Redesigning an antibody against a bacterial signal peptidase

The surface this antibody covers runs from the target's N-terminus across several strands and their neighbouring loops, mixing hydrophobic side chains with arginines and exposed backbone. The target is an S26 family signal peptidase from Gammaproteobacteria, possibly just one domain of it. Every structure and binding verdict here is computed, and none is measured.

Target: MPLRLFRVTGHSMCPYLNDGDYVVTRRCTADALREGDVIAVAHQRLGPIIKRIAAIQAGHTLQLAGDNSAASTASECIGAVPGASVLGRVVWRIRR

Starting antibody Fv: VH: DVQLQESGPGLVKPSQSLSLTCSVTGYPLNPIDDDSWIRQFPGNKLEWMGYIFLYGKTYFNPSLKSRFSITRDTSKNQFFLKLNSVTTEDTATYYCTRADFMAHLMAFWGQGTSVTVSS VL: DIQLTQTTSSLSASLGDRVTISCRASQDVGIDLNWYQQKPDGTVKLLIYYKFFLQSGVPSRFTASGSGRDYSLAISNLEQEDIATYFCQQDEDEPTTFGGGTKLEIK

Here is the predicted structure of the unmutated complex.
């Protein structure tokens, strides 16, 4: 499906996204991802999460970060995330 | 807990329209949520029919062409299917489904309602 | 459309067994493969979403795996309540499609 709807939980993306907001994501290929994009990703340990791409490494391996450093899991605690795990790139926000 | 229940006629004549209602309890419908219809033919084949979400935006299976529509009435906590110009090939069990908060998943299903299209 | 093939339409097993149900896609569907259980009374439940994750309330004896075009659902310590038909479903491309189902019976 080209568009998906996710509900935001927690505070790691504040102030860009607040707890209870919704995002609309668009499916995209790994090579279309850019540093600074906000993505929904199926993280094997954490489940579905929404984070910003901090860096893109070889083979489309992604380093992720939250926008709120006080509330965010550190990038090394999230681990490397393969581009194939991306559910979509956020293209729209729906504030509650 | 979220519960869905389909209702409507069990028998429809060829060339007429099929109308079904999905009644939702345990959670108020809102215009953002994803709600879908799925049918199961004799012989167990499942077919996704389409969904409605995001303030009335709809996507339909191309196999239904322009015969199919979904509408939603949040004040009644209900959503609806209409399938026009039915034939015996539309005989199936019809399910309504709802996504949970984790994207476009058919996480909650109604119990299904059997519809026969026959003269 | 992406075709999903469950070549085993019926499977017999004994209580306590481990069984594996296969699903082959006509193309790589990546993370977008899900599994559903349909009980004999017609009741349908989501079991596995995004290839790996258990839906809330699903016992941990259900597991899933896959890569490329080949996907599988495994059930450990088979119980009477597991008698059902199991369907894979892809959401990689429109329209979303289902496999033909695998009916699990107790011998």
């Amino acid at each position: 499906m080209p568009l998906r709807l996710f509900r935001v939980t927690g505070h790691s993306m504040c102030p860009y996204l607040n707890d209870g907001d919704y995002v609309v994501t668009r499916r995209c290929t790994a090579d279309a991802l850019r540093e600074g994009d906000v993505i929904a990703v199926a993280h094997q340990r954490l489940g579905p999460i929404i984070k910003r791409i901090a860096a893109i490494q070889a083979g489309h391996t992604l380093q992720l970060a939250g926008d709120n450093s006080a509330a965010s899991t550190a990038s090394e605690c999230i681990g490397a995330v393969p581009g194939a795990s991306v559910l979509g790139r956020v293209v729209w926000r729906i504030r509650r | 807990d979220v519960q869905l229940q389909e209702s409507g006629p069990g028998l429809v004549k060829p060339s007429q329209s099929l109308s079904l209602t999905c009644s939702v309890t345990g959670y108020p419908l809102n215009p953002i949520d994803d709600d879908s219809w799925i049918r199961q033919f004799p012989g167990n084949k499942l077919e996704w029919m389409g969904y409605i979400f995001l303030y009335g935006k709809t996507y339909f299976n191309p196999s239904l062409k322009s015969r199919f529509s979904i509408t939603r009435d949040t004040s009644k906590n209900q959503f609806f299917l209409k399938l026009n110009s039915v034939t015996t090939e539309d005989t199936a069990t019809y399910y309504c489904t709802r996504a949970d908060f984790m994207a476009h998943l058919m996480a909650f299903w109604g119990q299904g309602t059997s519809v026969t299209v026959s003269s | 459309d992406i075709q999903l093939t469950q070549t085993t339409s019926s499977l017999s097993a004994s209580l306590g067994d481990r069984v594996t149900i296969s699903c082959r896609a006509s193309q790589d569907v990546g993370i977008d493969l899900n599994w559903y259980q349909q009980k004999p009374d017609g009741t349908v439940k989501l079991l596995i979403y995004y290839k790996f994750f258990l839906q809330s309330g699903v016992p941990s004896r259900f597991t899933a795996s896959g890569s490329g075009r080949d996907y599988s659902l495994a059930i450990s310590n088979l119980e009477q309540e597991d008698i059902a038909t199991y369907f894979c479903q892809q959401d990689e491309d429109e329209p979303t499609t289902f496999g033909g189902g695998t009916k699990l019976e107790i011998k």

Antibody residues carry HC or LC for heavy or light chain, and unprefixed residues belong to the target. Numbering runs sequentially along each chain. Each step mutates the working design, the best so far.

Step 1 is LC D32P/Y50D. LC D32 forms salt bridges with R4 and R27, while LC Y50 rests against P48 and L87. In the model, does this tighten or loosen the complex?

Prediction: It loosens it greatly, and no reliable pose emerges. Losing the charge pairing and putting an acid on a hydrophobic patch could each be responsible. The starting design stays.

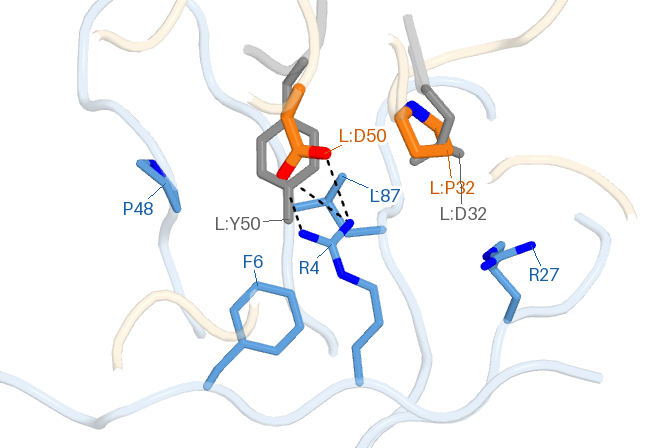
LC D32P/Y50D near R4, R27, P48 and L87, with old side chains gray, new ones orange and target residues blue. Throughout, dashed lines are the polar contacts of just the one model drawn; the description keeps to bonds found in a majority of the models.

Step 2 is HC L54V, in CDR-H2, where the leucine touches V24. Is this a gain or a loss for binding?

Prediction: Seemingly a loss, so leucine stays. Valine meets Y22 instead, and LC Y50 shifts from P48 to R4. The shorter side chain may seat the antibody differently.

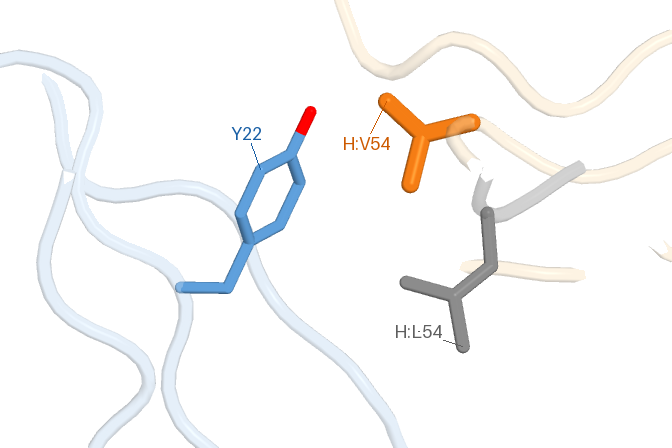
HC L54V beside Y22, with the old binder overlaid on the new pose.

Step 3 combines HC F101Y with LC D91T/E92V. HC F101 lies against R7, and their backbones hydrogen-bond. LC D91 grazes M1, R4 and R27, and LC E92 forms a salt bridge with R27. Should binding rise or fall?

Prediction: Rise, most likely, and this becomes the working design. HC Y101 keeps the backbone bond. LC T91 and LC V92 both bond to M1 backbone to backbone, and the backbone of LC T91 also bonds to R4. Securing the N-terminus may outweigh the lost salt bridge, though no single mutation can be credited.

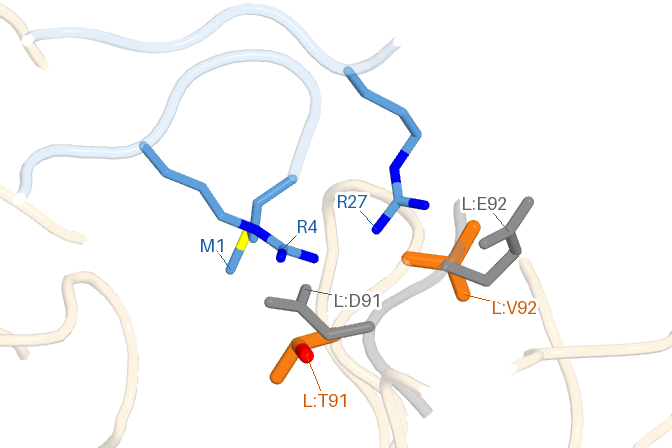
LC D91T/E92V with M1, R4 and R27.

Step 4 combines HC N30R/L54V with LC Y49L. HC N30 has no lasting contact, HC L54 touches V24, and framework residue LC Y49 leans on P48. Is binding diminished?

Prediction: Yes, and the mutations are dropped. HC R30 only brushes Y22, HC V54 moves to W92 and I94, and LC L49 lets go of P48. Valine already fared poorly alone, so it may contribute here.

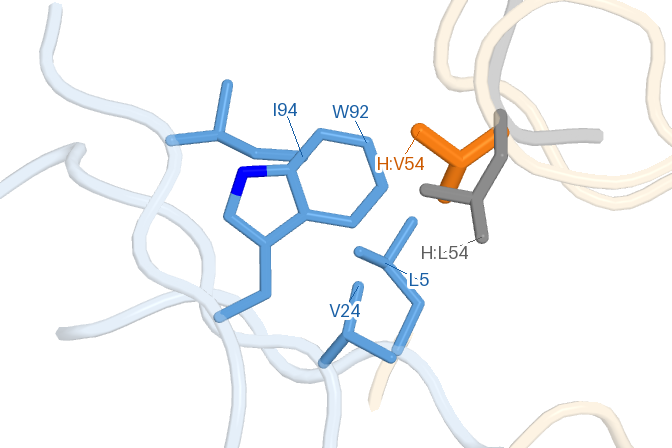
HC L54V among L5, V24, W92 and I94.

Step 5 combines HC A103W/H104L with LC D32Y. HC A103 touches R4 and L5, with a backbone bond to L5. HC H104 touches M1 and R4 and bonds to the L3 backbone. LC D32 pairs with R4 and R27. Does the modelled complex tighten or loosen?

Prediction: It loosens drastically, with no dependable pose, and we keep the working design. Tryptophan may crowd CDR-H3, while the other mutations remove a hydrogen-bonding side chain and a charge.

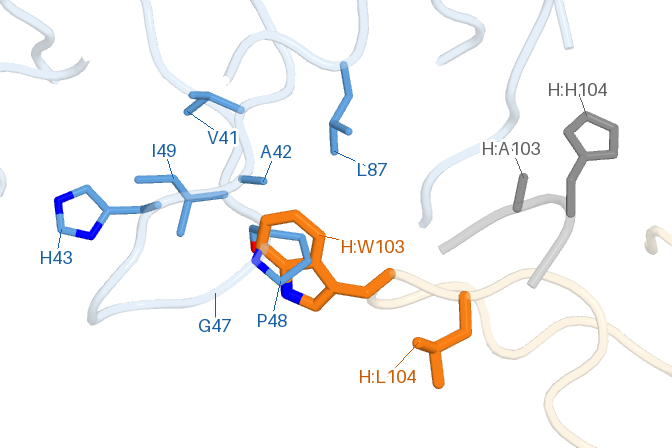
HC A103W/H104L overlaid on the earlier pose, near A42, H43, P48 and L87.

Step 6 is HC M102L/A103I. HC M102 sits against F6 and P48, and HC A103 against R4 and L5, bonding to the L5 backbone. Would you call this a gain or a loss?

Prediction: Apparently a gain, and both mutations carry forward. HC L102 only skims the target, but HC I103 now covers P48. HC F53 picks up R4 and L5, and HC Y101 reaches L5, while HC H104 gives up M1 and L3. Better hydrophobic packing around a rearranged loop plausibly explains it.

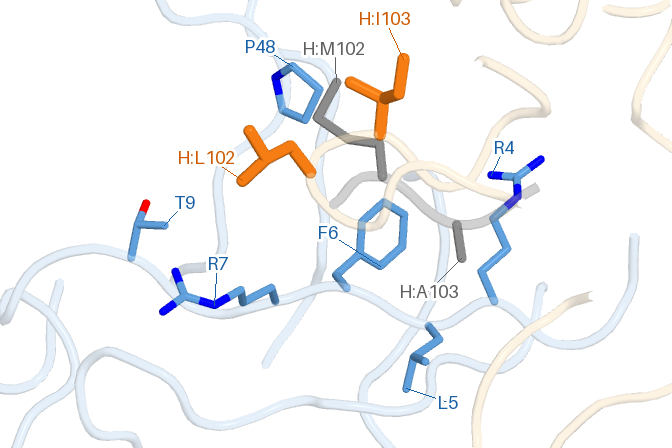
HC M102L/A103I with R4, L5, F6, R7, T9 and P48.

Step 7 is HC I32M/Y101Q. Both original residues touch L5 and Y22, and HC Y101 has its backbone bond to R7. Would this raise or lower binding?

Prediction: Lower it sharply, so neither is kept. HC M32 retains its contacts and adds I94. HC Q101 keeps the R7 bond and hydrogen-bonds to Y22, but leaves L5. A polar link may be a poor substitute for a ring on this hydrophobic surface, though methionine could share the blame.

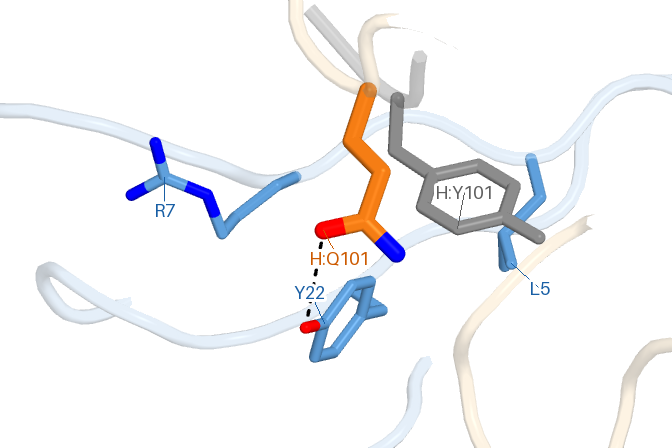
HC Y101Q with L5, R7 and Y22.

Step 8 is HC F53K. This CDR-H2 phenylalanine lies across L3, R4 and L5. Does binding suffer?

Prediction: Yes, severely, and the model finds no convincing pose. Lysine probably fails to cover the leucines and brings a positive charge close to R4. Phenylalanine stays.

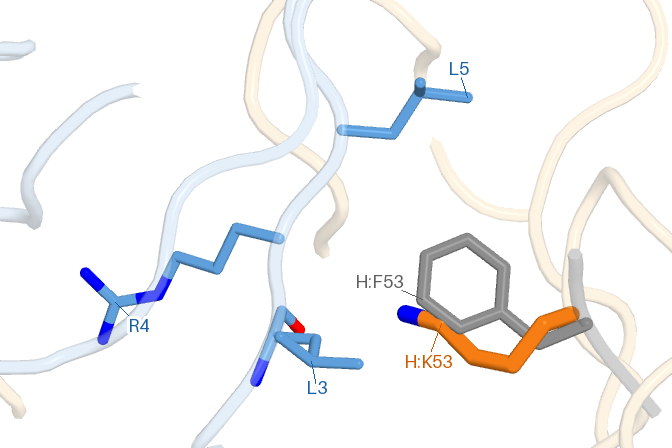
HC F53K overlaid on the earlier pose, beside L3, R4 and L5.

Step 9 is HC F53W/Y101W. HC F53 covers L3, R4 and L5, while HC Y101 touches L5 and Y22 and bonds to R7. Is the computed complex tighter or looser?

Prediction: Looser, and the pair is set aside. HC W53 keeps the same partners. HC W101 holds the backbone bond but trades L5 and Y22 for packing against R7 and T9, and HC Y51 loses M1. The larger rings may fit less neatly.

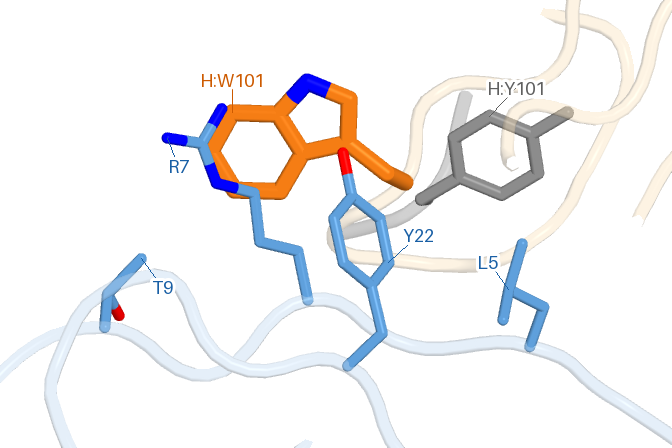
HC Y101W with L5, R7, T9 and Y22.

Step 10 is HC I32V/F53V. HC I32 meets L5 and Y22, and HC F53 spans L3 to L5. Gain or loss?

Prediction: Seemingly a heavy loss, without a trustworthy pose, so the working design stands. Valines are hydrophobic, but may be too short to cover this strand.

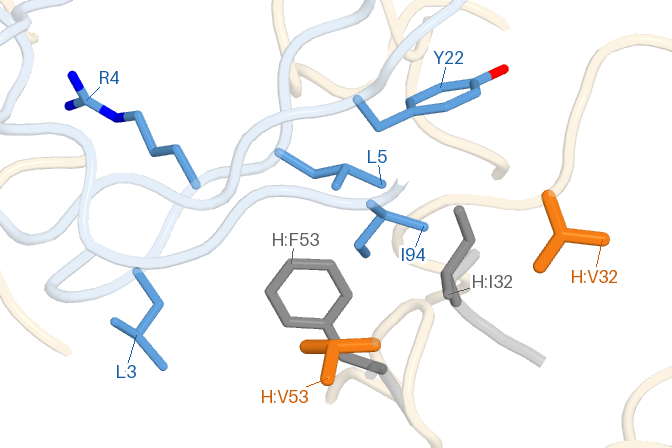
HC I32V/F53V overlaid on the earlier pose, with L3, R4, L5, Y22 and I94.

Step 11 is LC Y50R/D93Y. LC Y50 rests on P48 and L87, and LC D93 has only a glancing contact with M1. Should binding go up or down?

Prediction: Far down, with no settled pose, and both are discarded. Together they make the antibody more positive against an arginine-rich face, and arginine likely suits P48 and L87 poorly.

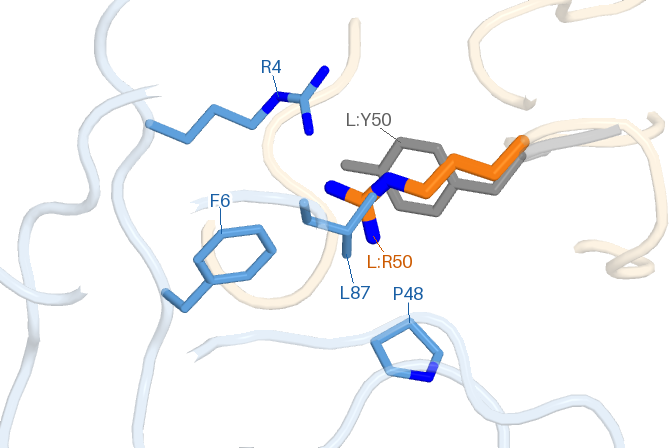
LC Y50R overlaid on the earlier pose, near R4, F6, P48 and L87.

Step 12 is LC D32E/Y50F. The aspartate pairs with R4 and R27, and the tyrosine covers P48 and L87. Is binding weakened?

Prediction: Yes, greatly, so the originals remain. The salt bridges survive and LC F50 adds A42, but LC T91 and LC V92 lose their backbone bonds to M1, and HC F53 leaves R4. The longer acid or the missing hydroxyl may displace the N-terminus.

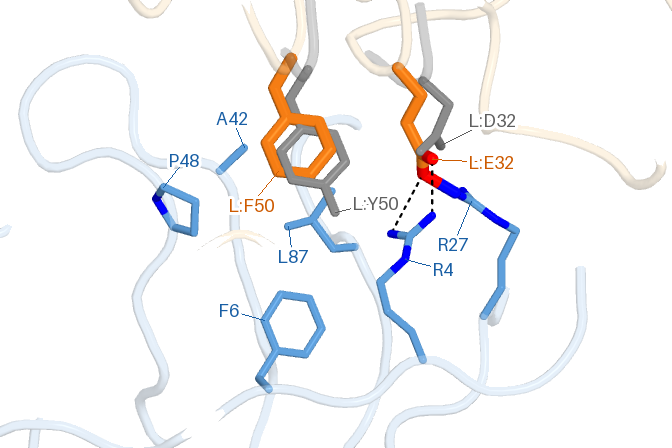
LC D32E/Y50F with R4, R27, A42, P48 and L87.

Step 13 is HC Y51L, at a CDR-H2 tyrosine that sits against M1. In the model, does the complex tighten or loosen?

Prediction: It loosens a great deal, and tyrosine is retained. Leucine makes no persistent contact, and HC F53 slips off R4 and L5. The ring seems to support both the M1 contact and nearby packing.

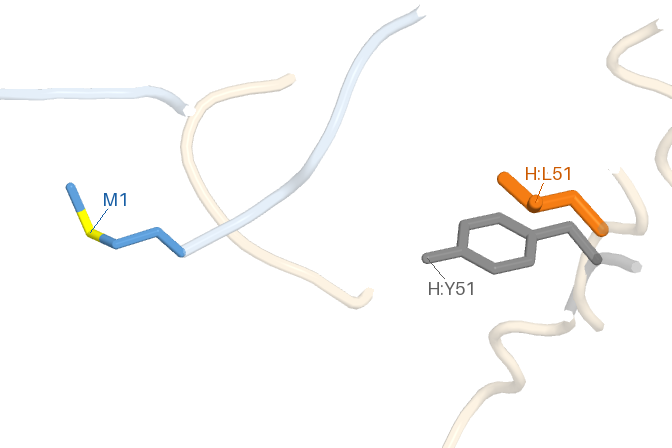
HC Y51L beside M1.

Step 14 is HC H104S. The histidine now touches R4, L5 and F6 and hydrogen-bonds to the L5 backbone. Does binding gain or lose?

Prediction: It appears to gain, and serine joins the working design. Serine keeps the hydrogen bond and the R4 and F6 contacts, while HC Y101 adds packing on R7. A smaller side chain making the same bond may let the loop settle closer.

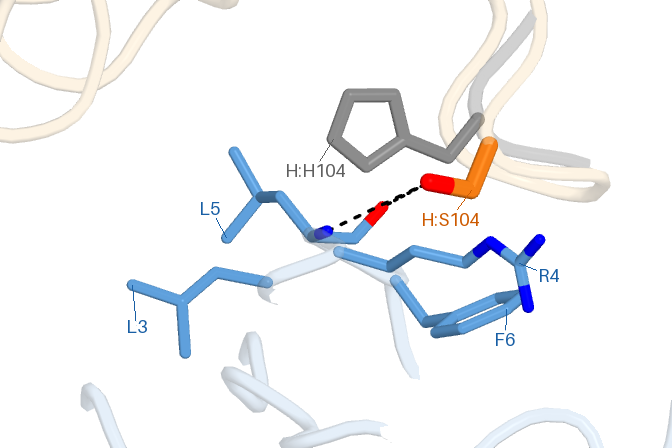
HC H104S with L3, R4, L5 and F6.

Step 15 combines HC Y51L with LC D32K/Y50W. HC Y51 touches M1, LC D32 pairs with R4 and R27, and LC Y50 covers A42, P48 and L87. Would binding be raised or lowered?

Prediction: Lowered steeply, with no credible pose, so none is adopted. HC Y51L was costly alone, and lysine probably repels the arginines. The effect of tryptophan cannot be separated out.

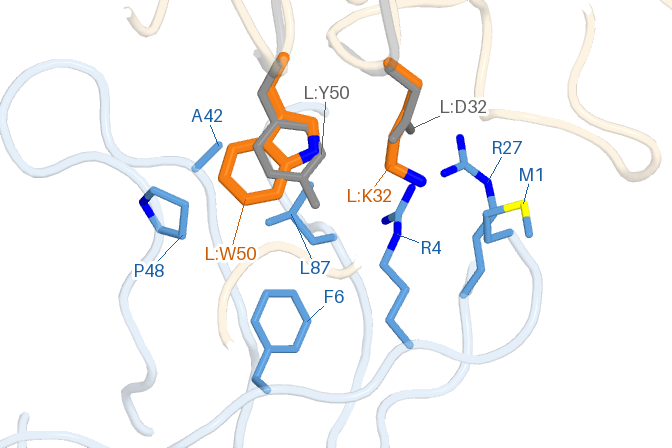
LC D32K/Y50W overlaid on the earlier pose, near R4, R27, A42, P48 and L87.

The best design comes from step 14 and carries HC F101Y/M102L/A103I/H104S and LC D91T/E92V. It is predicted to bind far better than the start, with a confidently modelled interface.

Final design: VH: DVQLQESGPGLVKPSQSLSLTCSVTGYPLNPIDDDSWIRQFPGNKLEWMGYIFLYGKTYFNPSLKSRFSITRDTSKNQFFLKLNSVTTEDTATYYCTRADYLISLMAFWGQGTSVTVSS VL: DIQLTQTTSSLSASLGDRVTISCRASQDVGIDLNWYQQKPDGTVKLLIYYKFFLQSGVPSRFTASGSGRDYSLAISNLEQEDIATYFCQQTVDEPTTFGGGTKLEIK

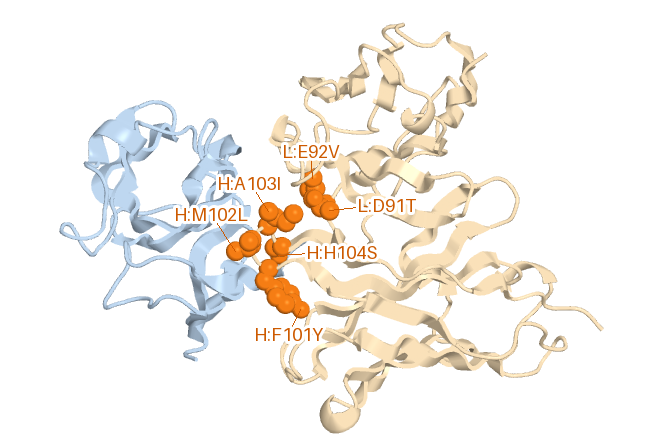
The final complex, with the target pale blue, the antibody pale orange and mutated side chains as orange spheres.

What does this target want? The predictions favor a close hold on M1 through R7. That means tyrosine at HC 51 against M1, phenylalanine at HC 53 against L3, and backbone bonds from LC T91 and LC V92. In CDR-H3 they favor tyrosine at HC 101, covering L5 and Y22 while bonding to R7, and a small polar side chain at HC 104 for the L5 backbone.

Around that core, the modelled interface uses hydrophobic cover: HC I32 on Y22 and I94, HC L54 on V24 and W92, and HC I103, LC Y49 and LC Y50 on P48. Aspartate at LC 32 complements R4 and R27. Every variant changing LC D32 or LC Y50 is predicted to be far weaker, though neither is changed alone.

The predictions argue against positive charge near the arginines, charged residues on the hydrophobic patches, and trimming HC Y51 or HC L54. Even conservative swaps deserve caution if they disturb the backbone bonds to M1.